# A minibinder against the helical face of QueH

A glutamate bordered by methionine and leucine marked this site on epoxyqueuosine reductase QueH from the Parcubacteria group, setting a negative charge beside a nonpolar patch. Variants of a 65-residue minibinder were ranked against this surface, each carrying one replacement in the current lead. All structures and outcomes were computed, with binding judged from predicted interfaces and never measured.

Target sequence: MPAVLLHTCCAPCGGFVIKELQTMGYAVTVFYYNPNVFPEDEYKLRLREAERFCQKENVELIEGEYDYESWKEKIRGHESAPERGSRCEICITLRLQETAQVASERGFDAIASTLTISPHKSAEMVNAIGHEMADLYGLQFIDRIWRKANGFKKSCDLAEQEHFHRQDYCGCEFSIRSKPTIDKVE

Starting binder: DEHIYYFAVKKLRRKYHKKKGIGEKLKRVYREFLRARFFEKKPLSYYREKFEEMESIVKKYKENN

A model of the two together, with the target as the first chain:
Amino acid sequence: MPAVLLHTCCAPCGGFVIKELQTMGYAVTVFYYNPNVFPEDEYKLRLREAERFCQKENVELIEGEYDYESWKEKIRGHESAPERGSRCEICITLRLQETAQVASERGFDAIASTLTISPHKSAEMVNAIGHEMADLYGLQFIDRIWRKANGFKKSCDLAEQEHFHRQDYCGCEFSIRSKPTIDKVE
Amino acid sequence: DEHIYYFAVKKLRRKYHKKKGIGEKLKRVYREFLRARFFEKKPLSYYREKFEEMESIVKKYKENN
Repeated sequence: MPAVLLHTCCAPCGGFVIKELQTMGYAVTVFYYNPNVFPEDEYKLRLREAERFCQKENVELIEGEYDYESWKEKIRGHESAPERGSRCEICITLRLQETAQVASERGFDAIASTLTISPHKSAEMVNAIGHEMADLYGLQFIDRIWRKANGFKKSCDLAEQEHFHRQDYCGCEFSIRSKPTIDKVE
Repeated sequence: DEHIYYFAVKKLRRKYHKKKGIGEKLKRVYREFLRARFFEKKPLSYYREKFEEMESIVKKYKENN
């Protein structure tokens, strides 16, 4: 059974994608690596929910390092970039590079990401970076746009069923500032 | 600043990584660049040198093709 390391931003997204990957025949391990999430209480809340869900589903979870100040340094000069711009590209690259490095070191066959489940992320950008990182480390990237076939709705249904914290931004401090209200859809 | 080299190396790798005879050379340098960028502390000159190394690899490819 091929092993996949799934980079997971939050429990609702992770829960749906875990099931999809298991149906595809993968042994799934969750990689929770989200140094971008601010404040730290939001990071801890999302982590606790992911841990609870993984325990319930008998899925291993690996936590990456949370060092918010180090992350801020990596995106220095790009704080004002629009969503899906240079800040997001750096952030996604950092997160998927670490996912690929951990997967390679631990003998996984593939990597995947929950980031394409949100309609607010560029699936093209996420998948391009995913392929790039997997190639660098000799891994496969599971190239899926998870929001397709009602994946976003199914993740929302899972959140309601499990009473997960509702998440209306990527967790990034600078994403809040670049979007005046969450009710505006562009 | 190291951000200008970061995007420059990504562009070079993206354009040339699938070209015959060059991809593995670019992959090695690019991986070294990214590892340093996110997980090590290196001076700006390190990133410049890696970018220049990638440029040299591309230049030699262009001269032979």

## Helix 1 across the site

The first step, F7S, removed a ring in binder helix 1 that lay against target H78, S86 and I90. The replacement was predicted to be deleterious, and the starting design remained the current lead. The variant could not be placed reliably, so its contacts were unknown, but serine was probably too small and polar to cover the same surface.

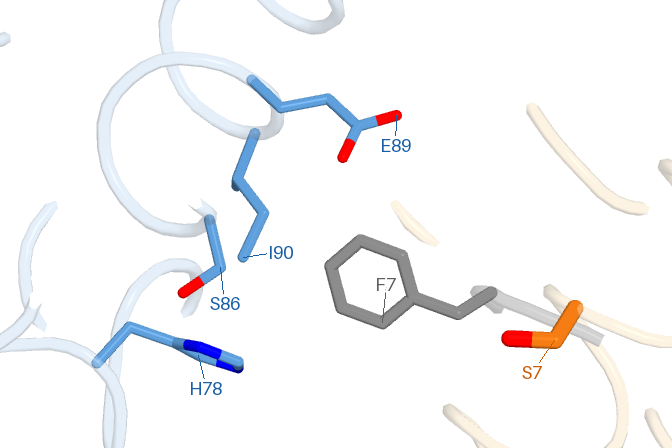
Binder F7S near target H78, S86, E89 and I90, with the old side chain gray, the new one orange and target residues blue. The close-ups each come from a single predicted structure, whose polar contacts are dashed; the text goes by what most predictions agree on, which may be fewer bonds.

Farther along helix 1, R13F replaced an arginine that formed salt bridges with target E132 and D135. It was expected to enhance affinity and was carried forward. The ring rested on target E132 and L136, while binder K10 and Y30 lost their contacts with E132. Covering the leucine and the glutamate's carbon stem may have been worth more than ion pairs that competed with water.

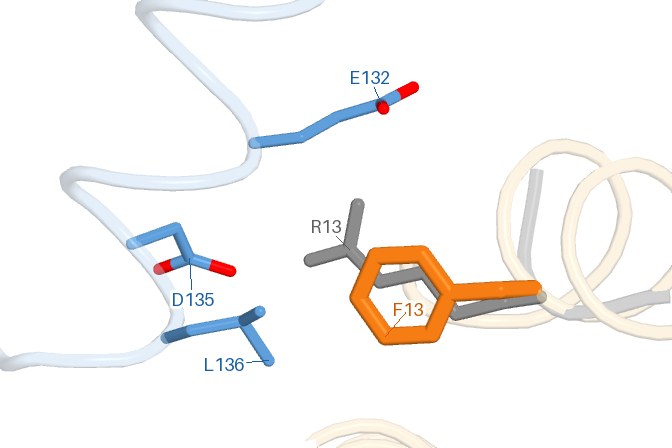
Binder R13F beside target E132, D135 and L136.

Near the start of the helix, H3Y changed a histidine that lay against target H78 and hydrogen-bonded to it and to the R76 backbone. This was computed to be favorable, and the variant became the current lead. Tyrosine contacted target R76 and H78 and hydrogen-bonded to the backbones of E73 and R76. Salt bridges also formed from binder E2 to target R76 and from binder K10 to target E132. The longer ring plausibly reached more of this edge of the site.

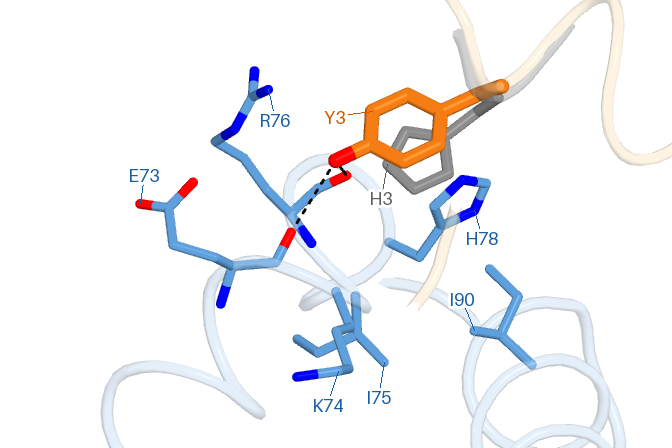
Binder H3Y with target E73, K74, R76, H78 and I90.

## The end of helix 2

R37S shortened a helix 2 arginine that hydrogen-bonded to the backbone of target K74. A large reduction in affinity was predicted, and the step was set aside. Serine only grazed K74, binder F38 lost contact with target I90, and the two salt bridges gained with H3Y disappeared. A large side chain here may have helped to seat the end of the helix.

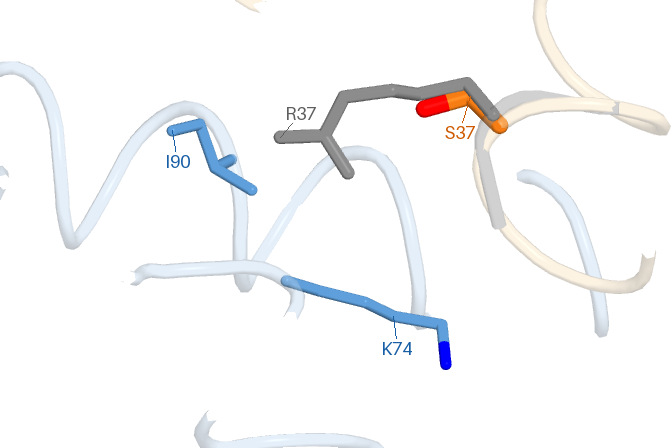
Binder R37S near target K74 and I90.

Two positions on, F39S removed a ring that rested against target L94 and E98. The change was computed to be unfavorable, so F39 stayed. Serine made only glancing contact with target Q97, E98 and Q101, and several distant polar contacts lapsed. The likeliest cost was the loss of nonpolar cover over L94.

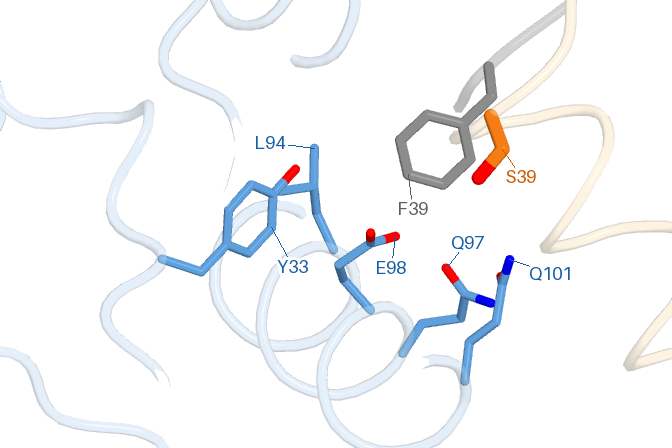
Binder F39S with target L94, Q97, E98 and Q101.

## Opposite the target's E89 and E132

K10R exchanged one positive side chain for another in helix 1, where lysine bridged target E89 and E132 and hydrogen-bonded to T93. It was predicted to be strongly deleterious and was not kept. Arginine retained only the salt bridge to E89, and binder Y6 and F7 both came away from target I90. The broad guanidinium group apparently fitted poorly where a compact amine had reached several partners.

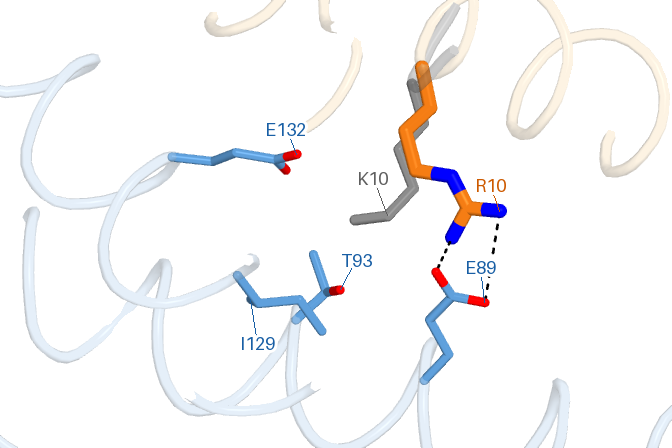
Binder K10R among target E89, T93, I129 and E132.

One helical turn away, R14D reversed the charge of an arginine that lay along target E132 and formed a salt bridge with it. Affinity was expected to fall sharply, and the current lead stood. No dependable model of the complex emerged, although repulsion between aspartate and the target's glutamates was a reasonable explanation.

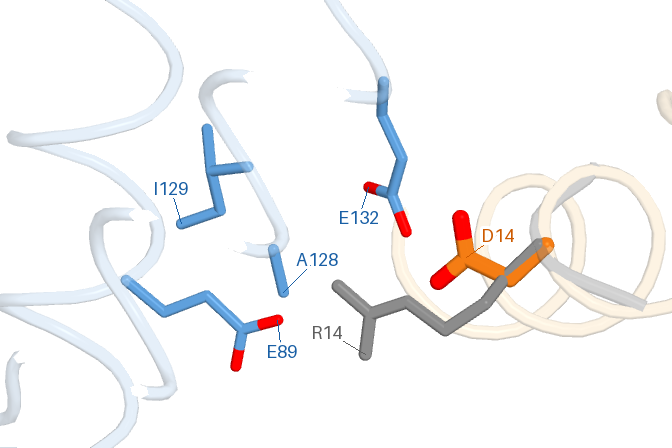
Binder R14D, laid onto the earlier design's pose, with target E89, A128, I129 and E132.

K10L put a nonpolar side chain in place of the lysine that linked target E89, T93 and E132. The step was computed to be highly unfavorable, and lysine was retained. Leucine scarcely reached either glutamate, and binder H17 lost its hold on target D135. Together with K10R, this suggested that the position needed both the charge and the shape of lysine.

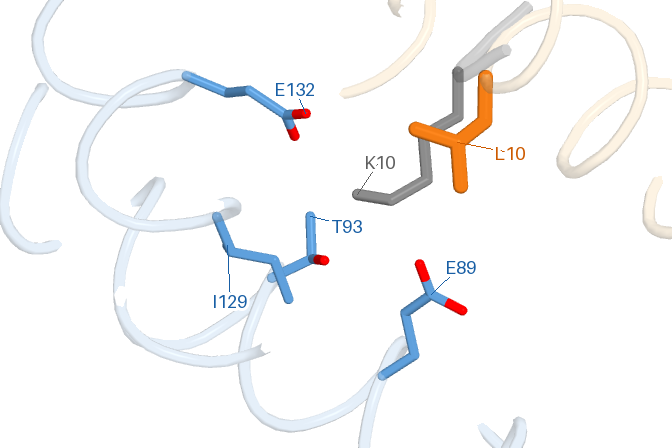
Binder K10L among target E89, T93, I129 and E132.

## Around the target's K74 and I90

R37F placed a ring where the helix 2 arginine had hydrogen-bonded to the backbone of target K74. Predicted to be beneficial, it joined the current lead. F37 hydrogen-bonded to K74 through its own backbone. Binder Y6 gained a hydrogen bond to target E89, while binder K10 lost its bond to target T93. These contacts did not clearly explain the gain, but the contrast with serine suggested that bulk mattered more than charge.

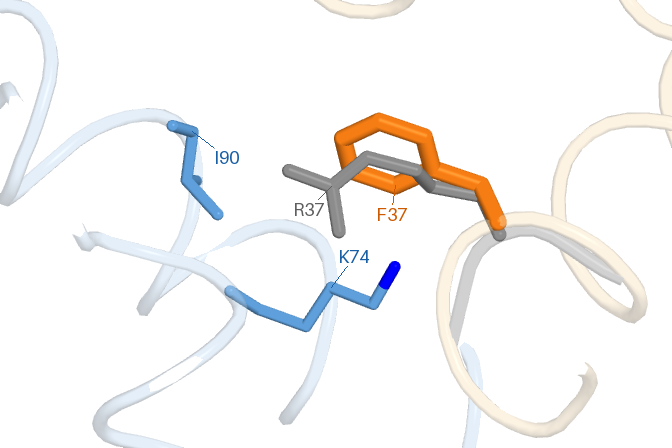
Binder R37F near target K74 and I90.

Y6F removed the hydroxyl from a helix 1 tyrosine that hydrogen-bonded to target E89 and T93 and leaned on E89 and I90. The prediction was neutral, and Y6 remained. Phenylalanine lay against I90 and T93. Binder K10 regained its bond to T93, and binder R14 took over its salt bridge to E89, so neighbors may have compensated for the missing hydroxyl.

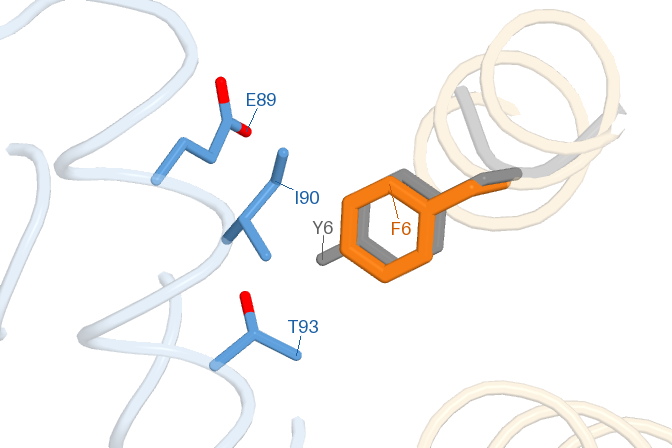
Binder Y6F beside target E89, I90 and T93.

## The patch at the target's L136

In helix 2, Y30N replaced a tyrosine that covered target M133 and L136. It was expected to reduce affinity and was dropped. Asparagine still touched L136 but no longer reached M133. A short amide was presumably a poorer partner than a ring for these nonpolar side chains.

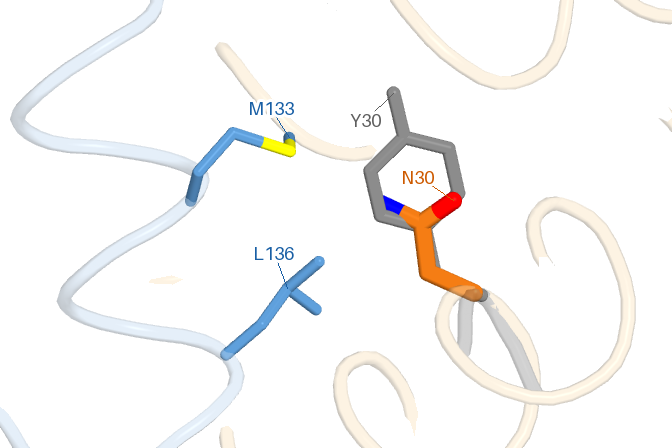
Binder Y30N beside target M133 and L136.

F13H put a smaller, polar ring at the helix 1 position that rested on target E132 and L136. The computed effect was strongly unfavorable, leaving F13 in place. Histidine hydrogen-bonded to E132 but gave up L136, and binder H17 lost its contacts with target E132 and D135. The new bond seemed a poor exchange for nonpolar packing that may also have positioned H17.

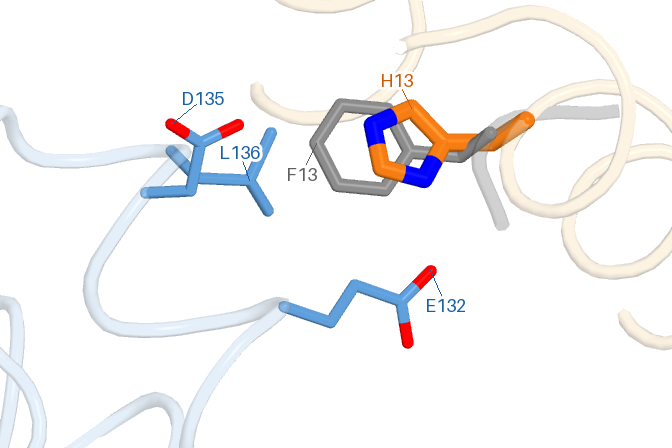
Binder F13H with target E132, D135 and L136.

## The flanks of the interface

Y3F removed the hydroxyl from a helix 1 tyrosine that, in the current lead, lay against target H78 and I90 without its earlier hydrogen bonds. Affinity was expected to stay about the same, and Y3 was kept. Phenylalanine preserved both contacts and also touched target K74. The advantage over histidine therefore probably came from the larger, less polar ring.

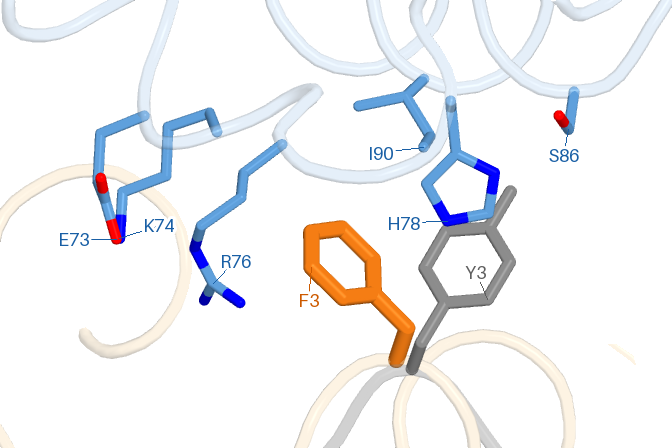
Binder Y3F with target K74, R76, H78 and I90.

In the loop after helix 2, E40V replaced a glutamate that only brushed target K74. This was predicted to be severely deleterious and was discarded. Valine made no consistent target contact, while binder F7 gained contact with target H78 and binder H17 lost contact with target E132. These shifts did not account for so large an effect. Altered loop geometry or the loss of a longer-range attraction to K74 may have contributed.

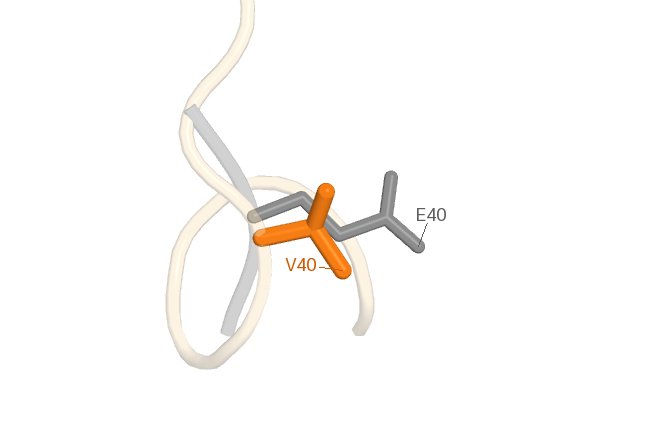
Binder E40V, with no target residue near enough to be drawn.

K18R changed a lysine in the loop after helix 1 that lay just within reach of target D135. It was computed to be neutral, and the current lead was unchanged. Arginine added a hydrogen bond to target H131, which perhaps offered little at an edge where water could satisfy both partners.

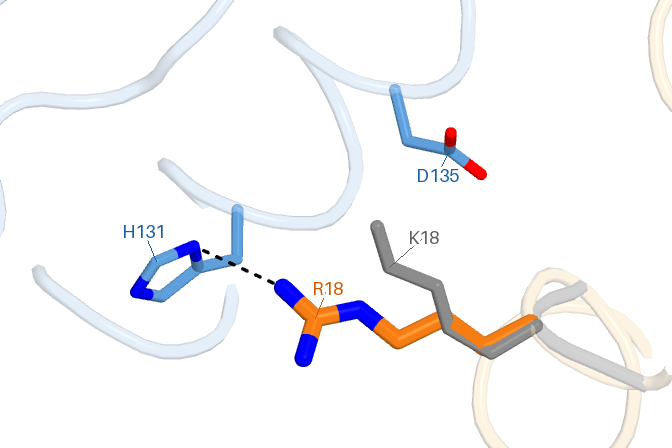
Binder K18R near target H131 and D135.

F13R restored the starting arginine in place of the ring on target E132 and L136. The replacement was expected to reduce affinity greatly and was not adopted. Arginine formed a salt bridge with target D135 but left L136, and binder H17 again lost its contacts with E132 and D135. As with histidine, a polar contact apparently could not substitute for a nonpolar ring.

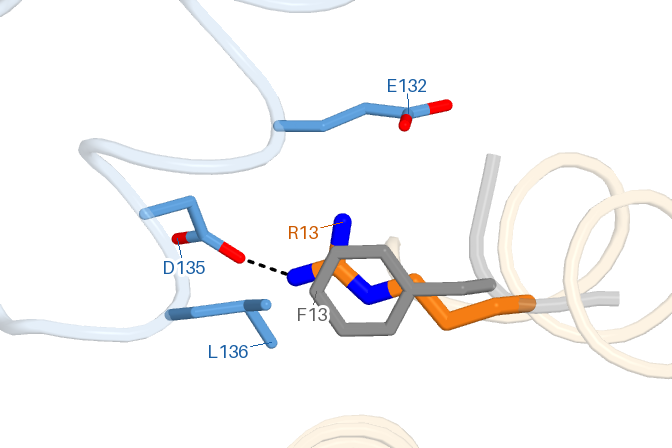
Binder F13R beside target E132, D135 and L136.

## The assembled interface

The best design carried H3Y, R13F and R37F. It was computed to be far more favorable than the start, and its interface was predicted with confidence.

Final binder: DEYIYYFAVKKLFRKYHKKKGIGEKLKRVYREFLRAFFFEKKPLSYYREKFEEMESIVKKYKENN

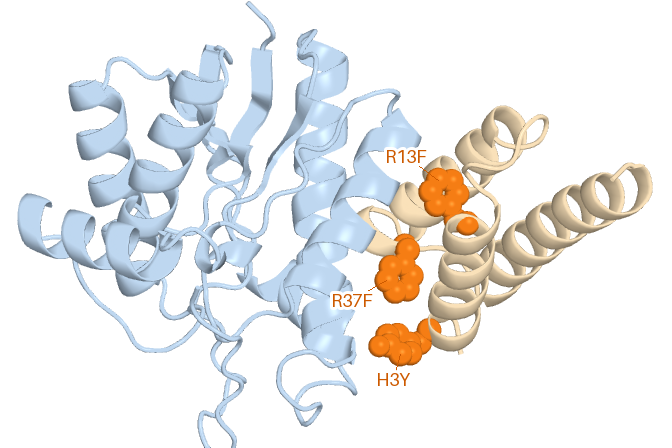
The whole final complex, with the target pale blue, the binder pale orange and side chains that differ from the start as orange spheres.

The predictions favored a binder that surrounded a few well-placed positive charges with aromatic rings. In helix 1, rings at positions 3, 6 and 7 covered the target surface around H78, S86 and I90, with tyrosine and phenylalanine about equal at 3 and 6. Position 13 favored phenylalanine against target L136, despite the acids nearby. Lysine at 10 and arginine at 14 paired with target E89 and E132.

In helix 2, the predictions favored tyrosine at 30 over target M133 and L136, phenylalanine at 37 near K74, and phenylalanine at 39 on L94. Binder H17, K27, R31, L34, R35 and F38 also contacted the target, but their preferences were not tested.

The changes predicted to be worth avoiding were small polar residues at binder positions 7, 30, 37 and 39, histidine or arginine at 13, arginine or leucine at 10, aspartate at 14, and valine in place of the loop glutamate at 40.